Scientist: The target is the phosphocarrier protein HPr from Eubacteriales: MKEFTYQIREQNGIHARPAAQLVKEAQKFSSDLTVEKDGRSANLKKLFALMALNVRCGDKVVLSVSGPDEQNAMQSLKTFFQEYL

The starting nanobody, numbered sequentially along its chain, is: QVQLQESGGGLVQPGGSLRLSCAASGSTSSIYAMGWYRQAPGKQREQVATIRSDRPPAYADSVKGRFTISRDNAKNTVYLQMNSLKPEDTAVYYCNARVEIGIDIYNNSWGQGTQVTVSS

Backbone model:
Amino acid sequence: MKEFTYQIREQNGIHARPAAQLVKEAQKFSSDLTVEKDGRSANLKKLFALMALNVRCGDKVVLSVSGPDEQNAMQSLKTFFQEYL
Amino acid sequence: QVQLQESGGGLVQPGGSLRLSCAASGSTSSIYAMGWYRQAPGKQREQVATIRSDRPPAYADSVKGRFTISRDNAKNTVYLQMNSLKPEDTAVYYCNARVEIGIDIYNNSWGQGTQVTVSS
């Protein structure tokens, strides 16, 4: 089980386009992937759940991964957030 | 709503053991997962262990092989058996429940925390 904390830099936050790309990336892995903001969390493989968190620029989020491919999943999520969010 | 009550913290020497307990009450049928977090002074709260009915227990790398999470469903209680304790395990330990509030959306419920101090 691995965690990563990140502060969102993207001006529009995790809006529909990066959200759809992030969900597609998350679905490549068999591990459980979650994102948390302000005490609420969502399954990162589900677009509507991710959008319901309403993650905005400046928000601090915690990514959690747990499962057989968690090392690769966390590396992929870190790269995605650092490059696009 | 879900309420969480931790117990079992204390002062222990390096290499020692402690067992933490967390009793859940209230709307426990909506609990998706339970777990333990910890927060050392000046650090962010971090996940230590999680348990849910359809997955093997999961652990942070720093505690694998030393800590064991288990559940007693009849008592709505989770336990954290902490063995081979190190000074870096010193923290306030929080019980957590992820409570389902929508499809694939969860709210975190927290206990008050229990102090674990590992010192010679």
């Amino acid at each position: 089980m691995k965690e990563f904390t990140y502060q969102i830099r993207e001006q529009n936050g995790i809006h529909a386009r990066p959200a759809a790309q992030l969900v597609k990336e998350a679905q490549k892995f068999s591990s459980d992937l979650t994102v948390e903001k302000d005490g609420r969390s969502a399954n990162l493989k589900k677009l509507f759940a991710l959008m319901a968190l309403n993650v905005r620029c400046g928000d601090k989020v915690v990514l959690s991964v747990s499962g057989p491919d968690e090392q690769n999943a966390m590396q992929s999520l870190k790269t995605f957030f650092q490059e696009y969010l | 709503q879900v309420q969480l009550q931790e117990s079992g913290g204390g002062l222990v020497q390096p290499g020692g053991s402690l067992r933490l307990s967390c009793a859940a009450s209230g709307s426990t049928s909506s609990i998706y997962a339970m777990g333990w977090y910890r927060q050392a002074p000046g650090k962010q709260r971090e996940q230590v262990a999680t348990i849910r009915s359809d997955r093997p227990p999961a652990y942070a790398d720093s505690v694998k092989g030393r800590f064991t999470i288990s559940r007693d469903n009849a008592k709505n209680t989770v336990y954290l058996q902490m063995n081979s304790l190190k000074p870096e395990d010193t923290a306030v330990y929080y019980c957590n429940a992820r409570v389902e509030i929508g499809i694939d959306i969860y709210n975190n419920s927290w206990g008050q925390g229990t102090q674990v101090t590992v010192s010679s």

Colleague: All structures and binding effects here are computed from a model's assessment of the interface, not measured.

Scientist: What is your verdict on methionine in place of the binder's Ala58, together with serine in place of Ile105?

Colleague: Very unfavourable; predicted binding falls sharply. Ala58 in CDR2 rests against the target's Met1, and Ile105 in CDR3 against its Ala49. With both changed, the model cannot place the binder reliably. Methionine may crowd one site while serine takes hydrophobic surface from the other, but their effects cannot be separated.

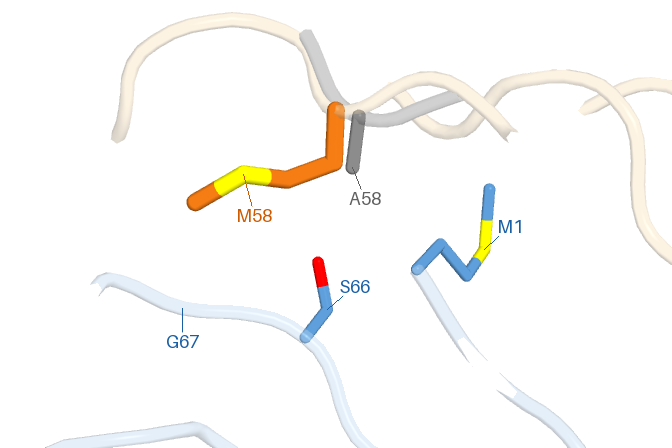
Methionine in place of Ala58 near the target's Met1, Ser66 and Gly67, with the old side chain gray, the new one orange and target residues blue. Each close-up shows one of several predicted models, with close polar atoms joined by dashes; the text follows the consensus of the predictions, so the two can differ.

Scientist: Are proline in place of Ser53 and asparagine in place of Ile101 harmful or helpful to the complex?

Colleague: Harmful, by prediction. Position 53 in CDR2 makes no consistent contact either way, and position 101 in CDR3 only grazes the target's Arg40. However, the binder's Asp104 loses a hydrogen bond to the target's Asn43, so one or both substitutions may disturb the loops indirectly.

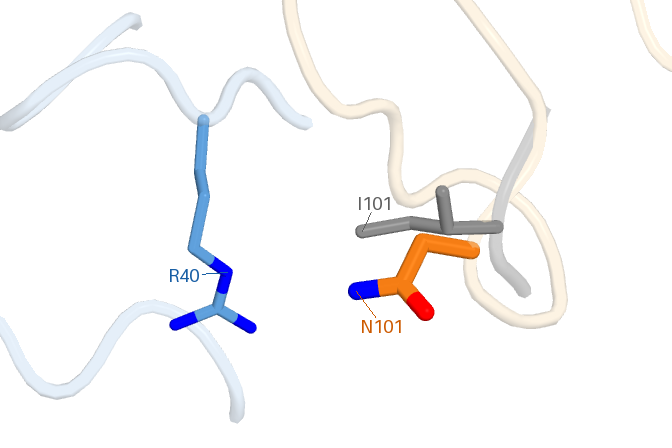
Asparagine in place of Ile101, beside the target's Arg40.

Scientist: Would you estimate that arginines in place of both Tyr59 and Asn108 improve, impair or maintain binding?

Colleague: They likely impair it severely. Position 59 in CDR2 keeps its backbone hydrogen bond to the target's Met1. In CDR3, Arg108 keeps the backbone bond to the target's Gly39 and turns a hydrogen bond with Glu36 into a salt bridge. Elsewhere, the binder's Tyr37 gains a hydrogen bond to the target's Glu3, but Gln47 loses its backbone bond to that residue and Ala58 comes off Met1. An attractive charge pair evidently need not make up for a shifted fit.

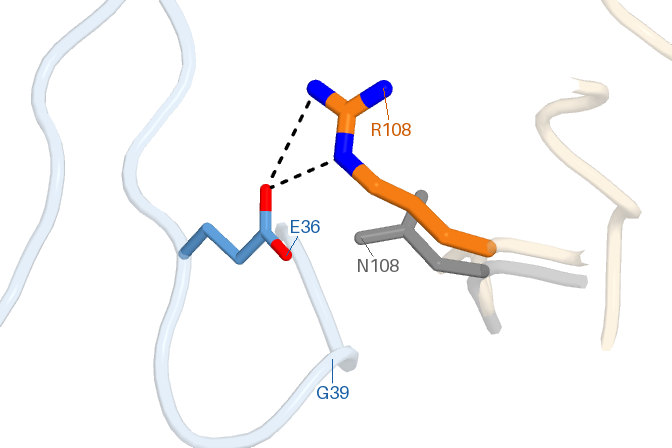
Arginine in place of Asn108, with the target's Glu36 and Gly39.

Scientist: Which way does binding move with tryptophan in place of Arg55 and threonine in place of Ile101?

Colleague: Steeply downward in the prediction. Arg55 in CDR2 forms a salt bridge with the target's Asp32, while Ile101 has little contact to lose. The variant has no dependable bound arrangement. Trading that positive charge for a bulky neutral ring is a plausible cause, although threonine may contribute.

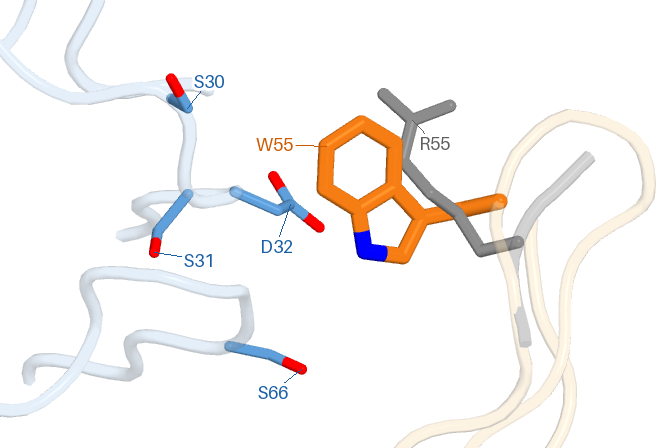
Tryptophan in place of Arg55, near the target's Ser30, Ser31, Asp32 and Ser66.

Scientist: Does arginine in place of Ile101, on its own, outperform the incumbent, which is still the starting design?

Colleague: No, it is predicted to underperform. Where isoleucine brushes the target's Arg40, arginine brings a second positive charge close by. Repulsion is the likely cost, so even a peripheral position can matter.

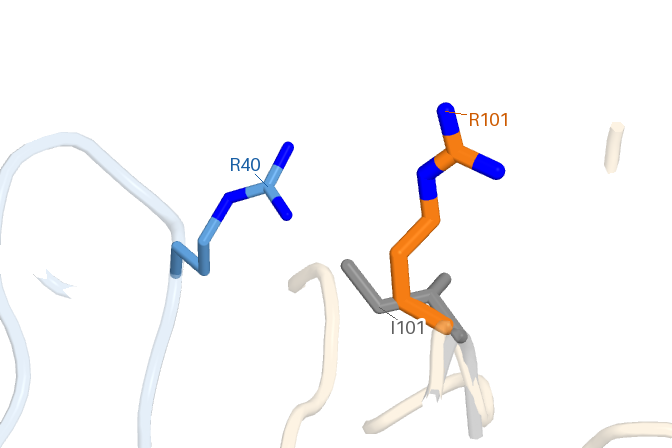
Arginine in place of Ile101, beside the target's Arg40.

Scientist: Were the binder to carry arginine in place of Tyr59 and valine in place of Ile101, how would it fare?

Colleague: Likely on par with the incumbent, which stays. The backbone bond from position 59 to the target's Met1 survives, and valine skims the target's Arg40 as isoleucine does. The binder's Ile105 and Asn107 gain packing and a hydrogen bond, respectively, with Arg40, to no net benefit. Since Arg59 is tolerated here, suspicion for the double-arginine result falls on Arg108 or that combination.

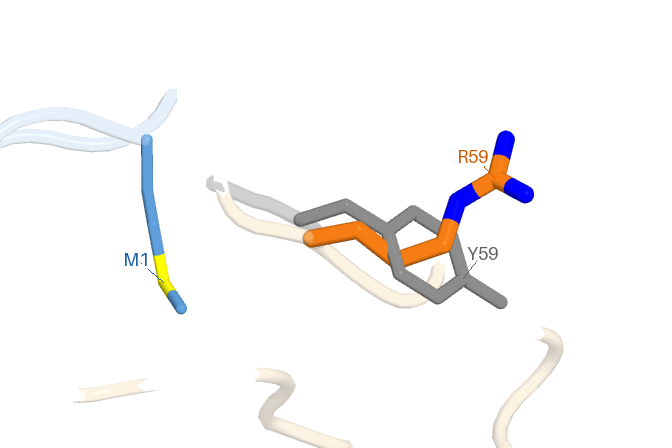
Arginine in place of Tyr59, with the target's Met1.

Scientist: How do you judge phenylalanine in place of the binder's Tyr32?

Colleague: Favourable; predicted binding goes up, and this design becomes the incumbent. The substitution removes a hydroxyl from CDR1, but neither ring makes lasting contact with the target. The contacts do not explain the gain.

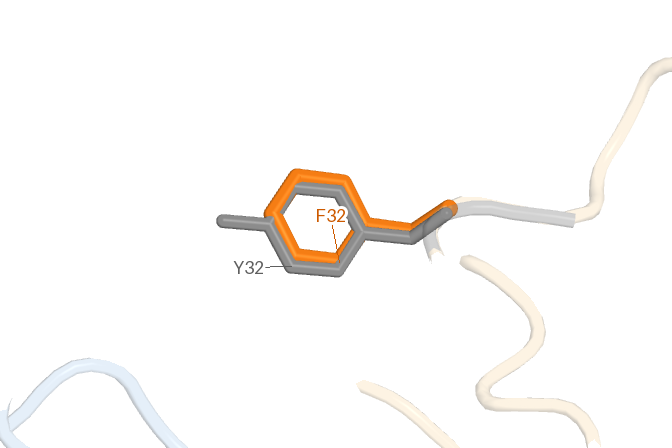
Phenylalanine in place of Tyr32, with no target residue close enough to be drawn.

Scientist: With Phe32 carried forward, does arginine in place of Tyr106 help or harm?

Colleague: It is predicted to do great harm. Tyr106 in CDR3 makes a backbone-to-backbone hydrogen bond with Ser41, on a target strand. Arginine has the same backbone atoms, yet no convincing complex emerges. The side chain therefore seems to matter too, perhaps by holding the loop in shape.

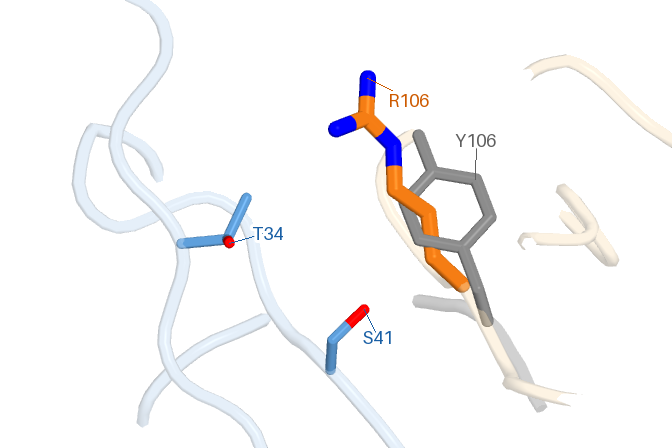
Arginine in place of Tyr106, near the target's Thr34 and Ser41.

Scientist: What is your estimate for proline in place of Arg52 with tyrosine in place of Ile105?

Colleague: They likely impair binding badly. Arg52 in CDR2 supplies another salt bridge to the target's Asp32, and Ile105 sits against the target's Ala49. The model finds no trustworthy placement for the variant. Proline removes the charge and constrains the backbone, while tyrosine may be too large for its site; either could be responsible.

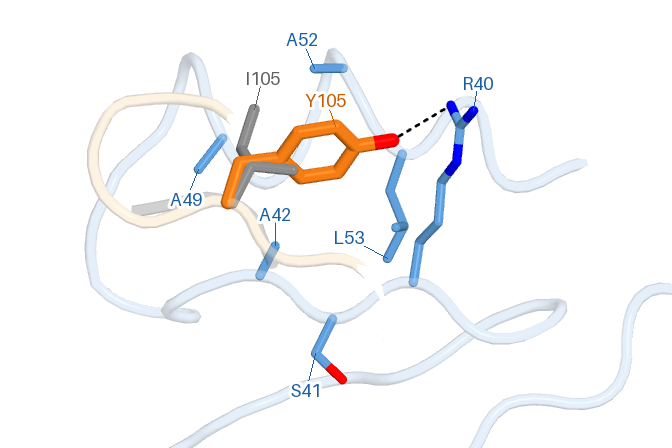
Tyrosine in place of Ile105, among the target's Arg40, Ser41, Ala42, Ala49, Ala52 and Leu53.

Scientist: In which direction do glycine in place of Arg55 and serine in place of Ile103 take binding?

Colleague: Downward, as modelled. Glycine gives up both the packing and the salt bridge that Arg55 has with the target's Asp32. Position 103 in CDR3 only grazes the target's Ala49 before and after. The missing charge pair is the more visible explanation, though it is not isolated.

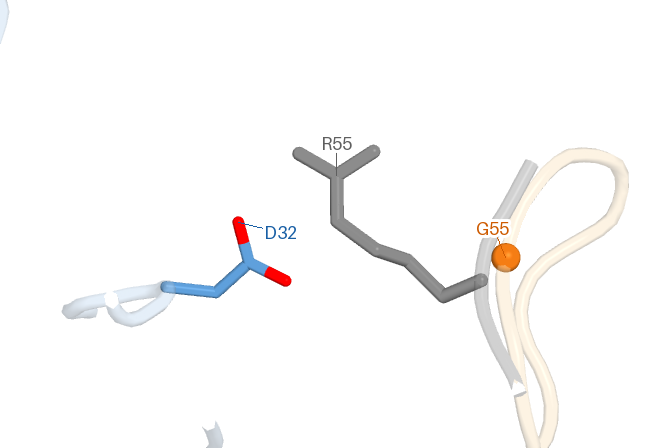
Glycine in place of Arg55, with the target's Asp32.

Scientist: Is it fair to say that asparagine in place of Tyr106 beats the incumbent?

Colleague: No, its predicted binding is far weaker. The backbone bond to the target's Ser41 remains, so the contacts do not account for the drop. A small polar amide apparently cannot supply whatever the ring provides.

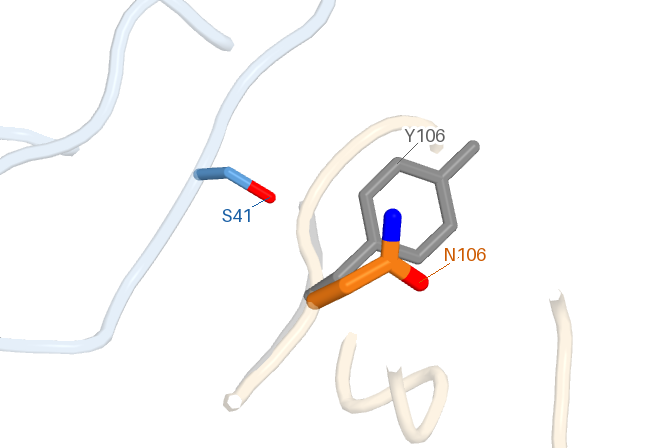
Asparagine in place of Tyr106, with the target's Ser41.

Scientist: If the binder had histidine in place of Asn108, how would it compare?

Colleague: Likely better, and it takes over as the incumbent. Histidine gives up the hydrogen bond to the target's Glu36 but keeps the backbone bond to Gly39. It also lies against Gly39, Arg40 and Ser41 and hydrogen-bonds to Ser41. In the binder's framework, Gln44 gains packing and a hydrogen bond with the target's Thr5, and Gln47 adds a hydrogen bond to Glu3. A compact, polar ring seems to suit this stretch by packing and bonding at once.

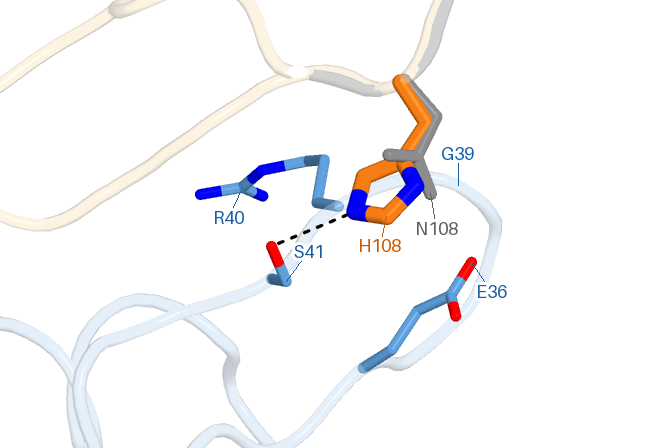
Histidine in place of Asn108, with the target's Glu36, Gly39, Arg40 and Ser41.

Scientist: Building on Phe32 and His108, what verdict would you give histidine in place of Arg52 plus lysine in place of His108?

Colleague: Strongly unfavourable; computed binding drops a long way. Arg52's salt bridge to the target's Asp32 and His108's contacts from Gly39 to Ser41 give way to an uncertain docking. Histidine is shorter than arginine and mostly neutral, while lysine lacks a ring and may bring positive charge near the target's Arg40. Neither can be blamed alone.

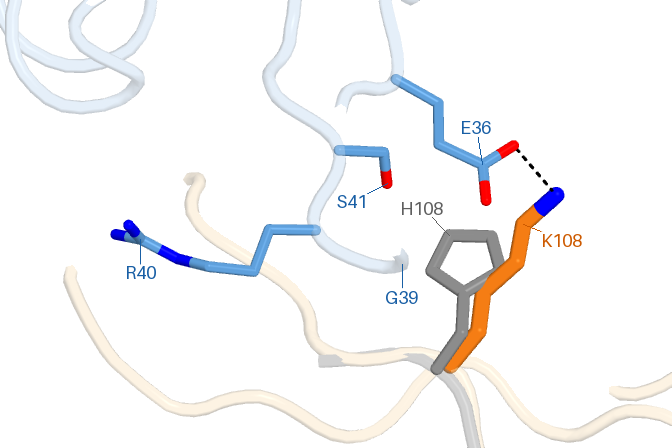
Lysine in place of His108, near the target's Glu36, Gly39, Arg40 and Ser41.

Scientist: Is leucine in place of Tyr106 helpful or harmful?

Colleague: Very harmful in the model. The backbone bond to the target's Ser41 holds, but the binder's Gln47 loses a hydrogen bond to Glu3, Asp104 loses one to Asn43, and His108 no longer packs against Ser41. With charged, polar and aliphatic replacements all faring poorly, I infer that tyrosine helps position the surrounding interface.

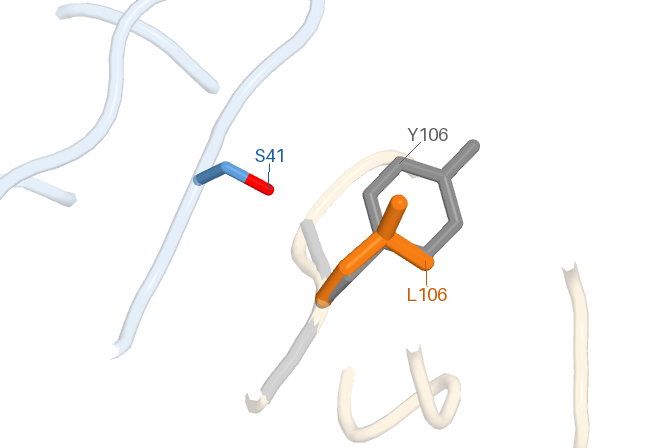
Leucine in place of Tyr106, with the target's Ser41.

Scientist: Does aspartate in place of Ile105 improve, impair or maintain binding?

Colleague: It likely impairs it drastically. Isoleucine packs against Ala49 in a target helix, whereas with aspartate the model settles on no credible complex. Pressing a carboxylate against a nonpolar patch probably strips away its water with little in return.

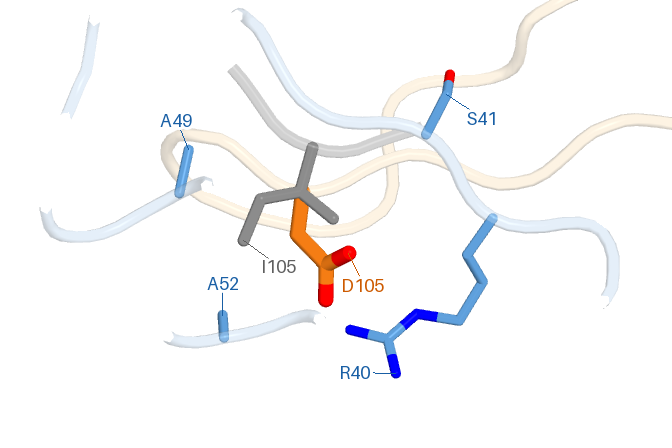
Aspartate in place of Ile105, overlaid on the earlier design's pose, near the target's Arg40, Ser41, Ala49 and Ala52.

Scientist: Where does binding head with threonine in place of Asp104?

Colleague: Sharply downward, by prediction. This CDR3 position keeps its backbone bond to the target's Asn43 and its packing against Asn43 and Lys46, but loses the additional hydrogen bond to Asn43. That bond probably matters, and aspartate's negative charge may also suit the neighbouring lysine.

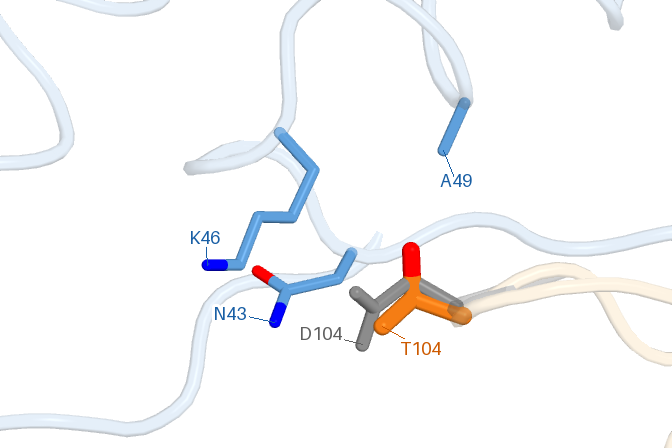
Threonine in place of Asp104, with the target's Asn43, Lys46 and Ala49.

Scientist: Would proline in place of Asn107 outperform the incumbent?

Colleague: No, it is expected to fall far short. Asn107 makes only glancing contact with the target's Gly39 and Arg40, yet proline leaves the binding mode unresolved. It sits between Tyr106 and His108, both of which bond to the target's backbone, so its rigid ring and missing amide hydrogen may distort that pairing.

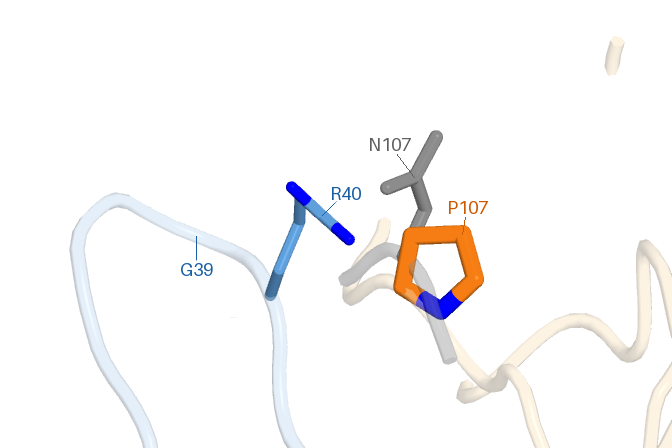
Proline in place of Asn107, overlaid on the earlier design's pose, near the target's Gly39 and Arg40.

Scientist: How would a binder with valine in place of Ala58 fare?

Colleague: Likely much worse. Valine keeps the contact with the target's Met1 and also reaches Ser66, but the binder's Gln47 stops packing against the target's Glu3. The extra bulk may wedge the surfaces apart, which would also fit the earlier design with methionine here.

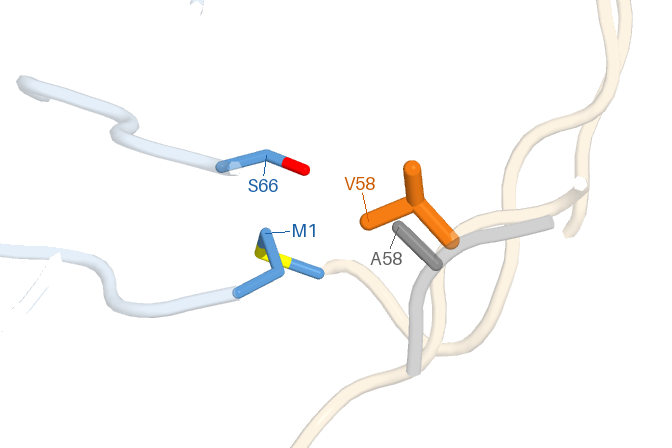
Valine in place of Ala58, with the target's Met1 and Ser66.

Scientist: What is the verdict on aspartate in place of Ile103 with leucine in place of Ile105?

Colleague: Favourable; modelled binding rises, making this the incumbent. Position 103 still only brushes the target's Ala49, while position 105 shifts its packing from Ala49 to Ala42. Leucine stays hydrophobic but branches differently, which may fit better, and aspartate may be comfortable at the interface's edge. The credit belongs to the pair.

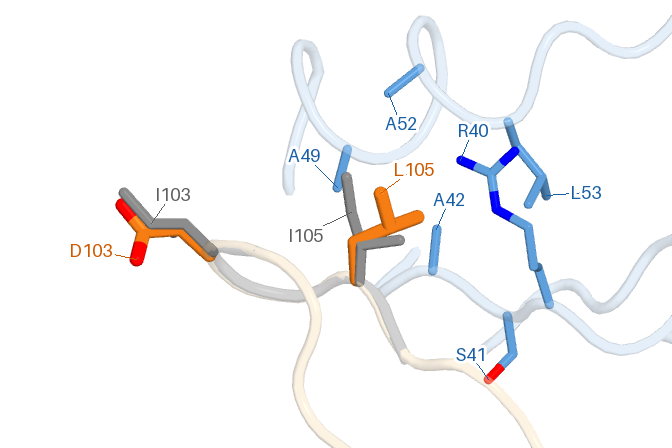
Leucine in place of Ile105 and aspartate in place of Ile103, with the target's Arg40, Ser41, Ala42, Ala49, Ala52 and Leu53.

Scientist: Which design is best overall?

Colleague: That last one, which carries Phe32, Asp103, Leu105 and His108. It has a confidently modelled interface and is predicted to bind far better than the start. Its sequence is: QVQLQESGGGLVQPGGSLRLSCAASGSTSSIFAMGWYRQAPGKQREQVATIRSDRPPAYADSVKGRFTISRDNAKNTVYLQMNSLKPEDTAVYYCNARVEIGDDLYNHSWGQGTQVTVSS

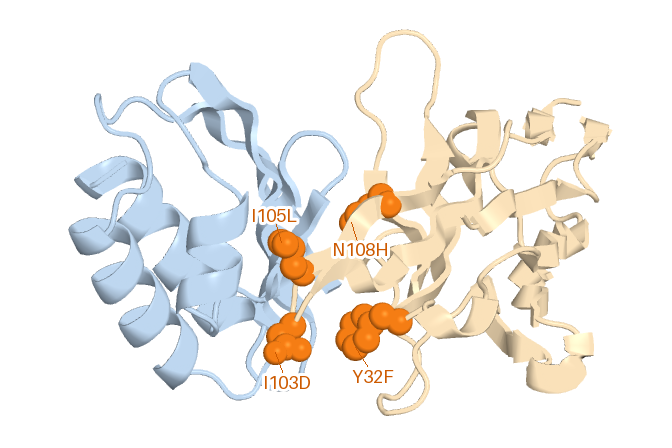
The whole final complex, with the target pale blue, the binder pale orange and the side chains that differ from the start as orange spheres.

Scientist: So what does this target want from a binder?

Colleague: The predictions favour a CDR3 whose backbone pairs with the target's Asn43, Ser41 and Gly39 through binder positions 104, 106 and 108. They prefer aspartate at 104, tyrosine at 106 and histidine at 108, with a medium-sized aliphatic residue such as leucine at 105 facing the target's Ala42 and Ala49 patch.

They also favour keeping the binder's Arg52 and Arg55 against the target's Asp32, although neither is changed alone, and a small alanine at 58 against Met1. The binder's Gln47, the backbone at 59 and Asp61 hold the target's first three residues, Asp61 through a salt bridge to Lys2. Away from the interface, phenylalanine is preferred at binder position 32.

The predictions argue against positive charge at 101, negative charge at 105, proline at 107 and extra bulk at 58. Long cationic side chains at 108 are also suspect, though they appear only alongside other substitutions. Throughout, keeping a backbone bond or adding a contact is no guarantee of better predicted binding if the surrounding fit suffers.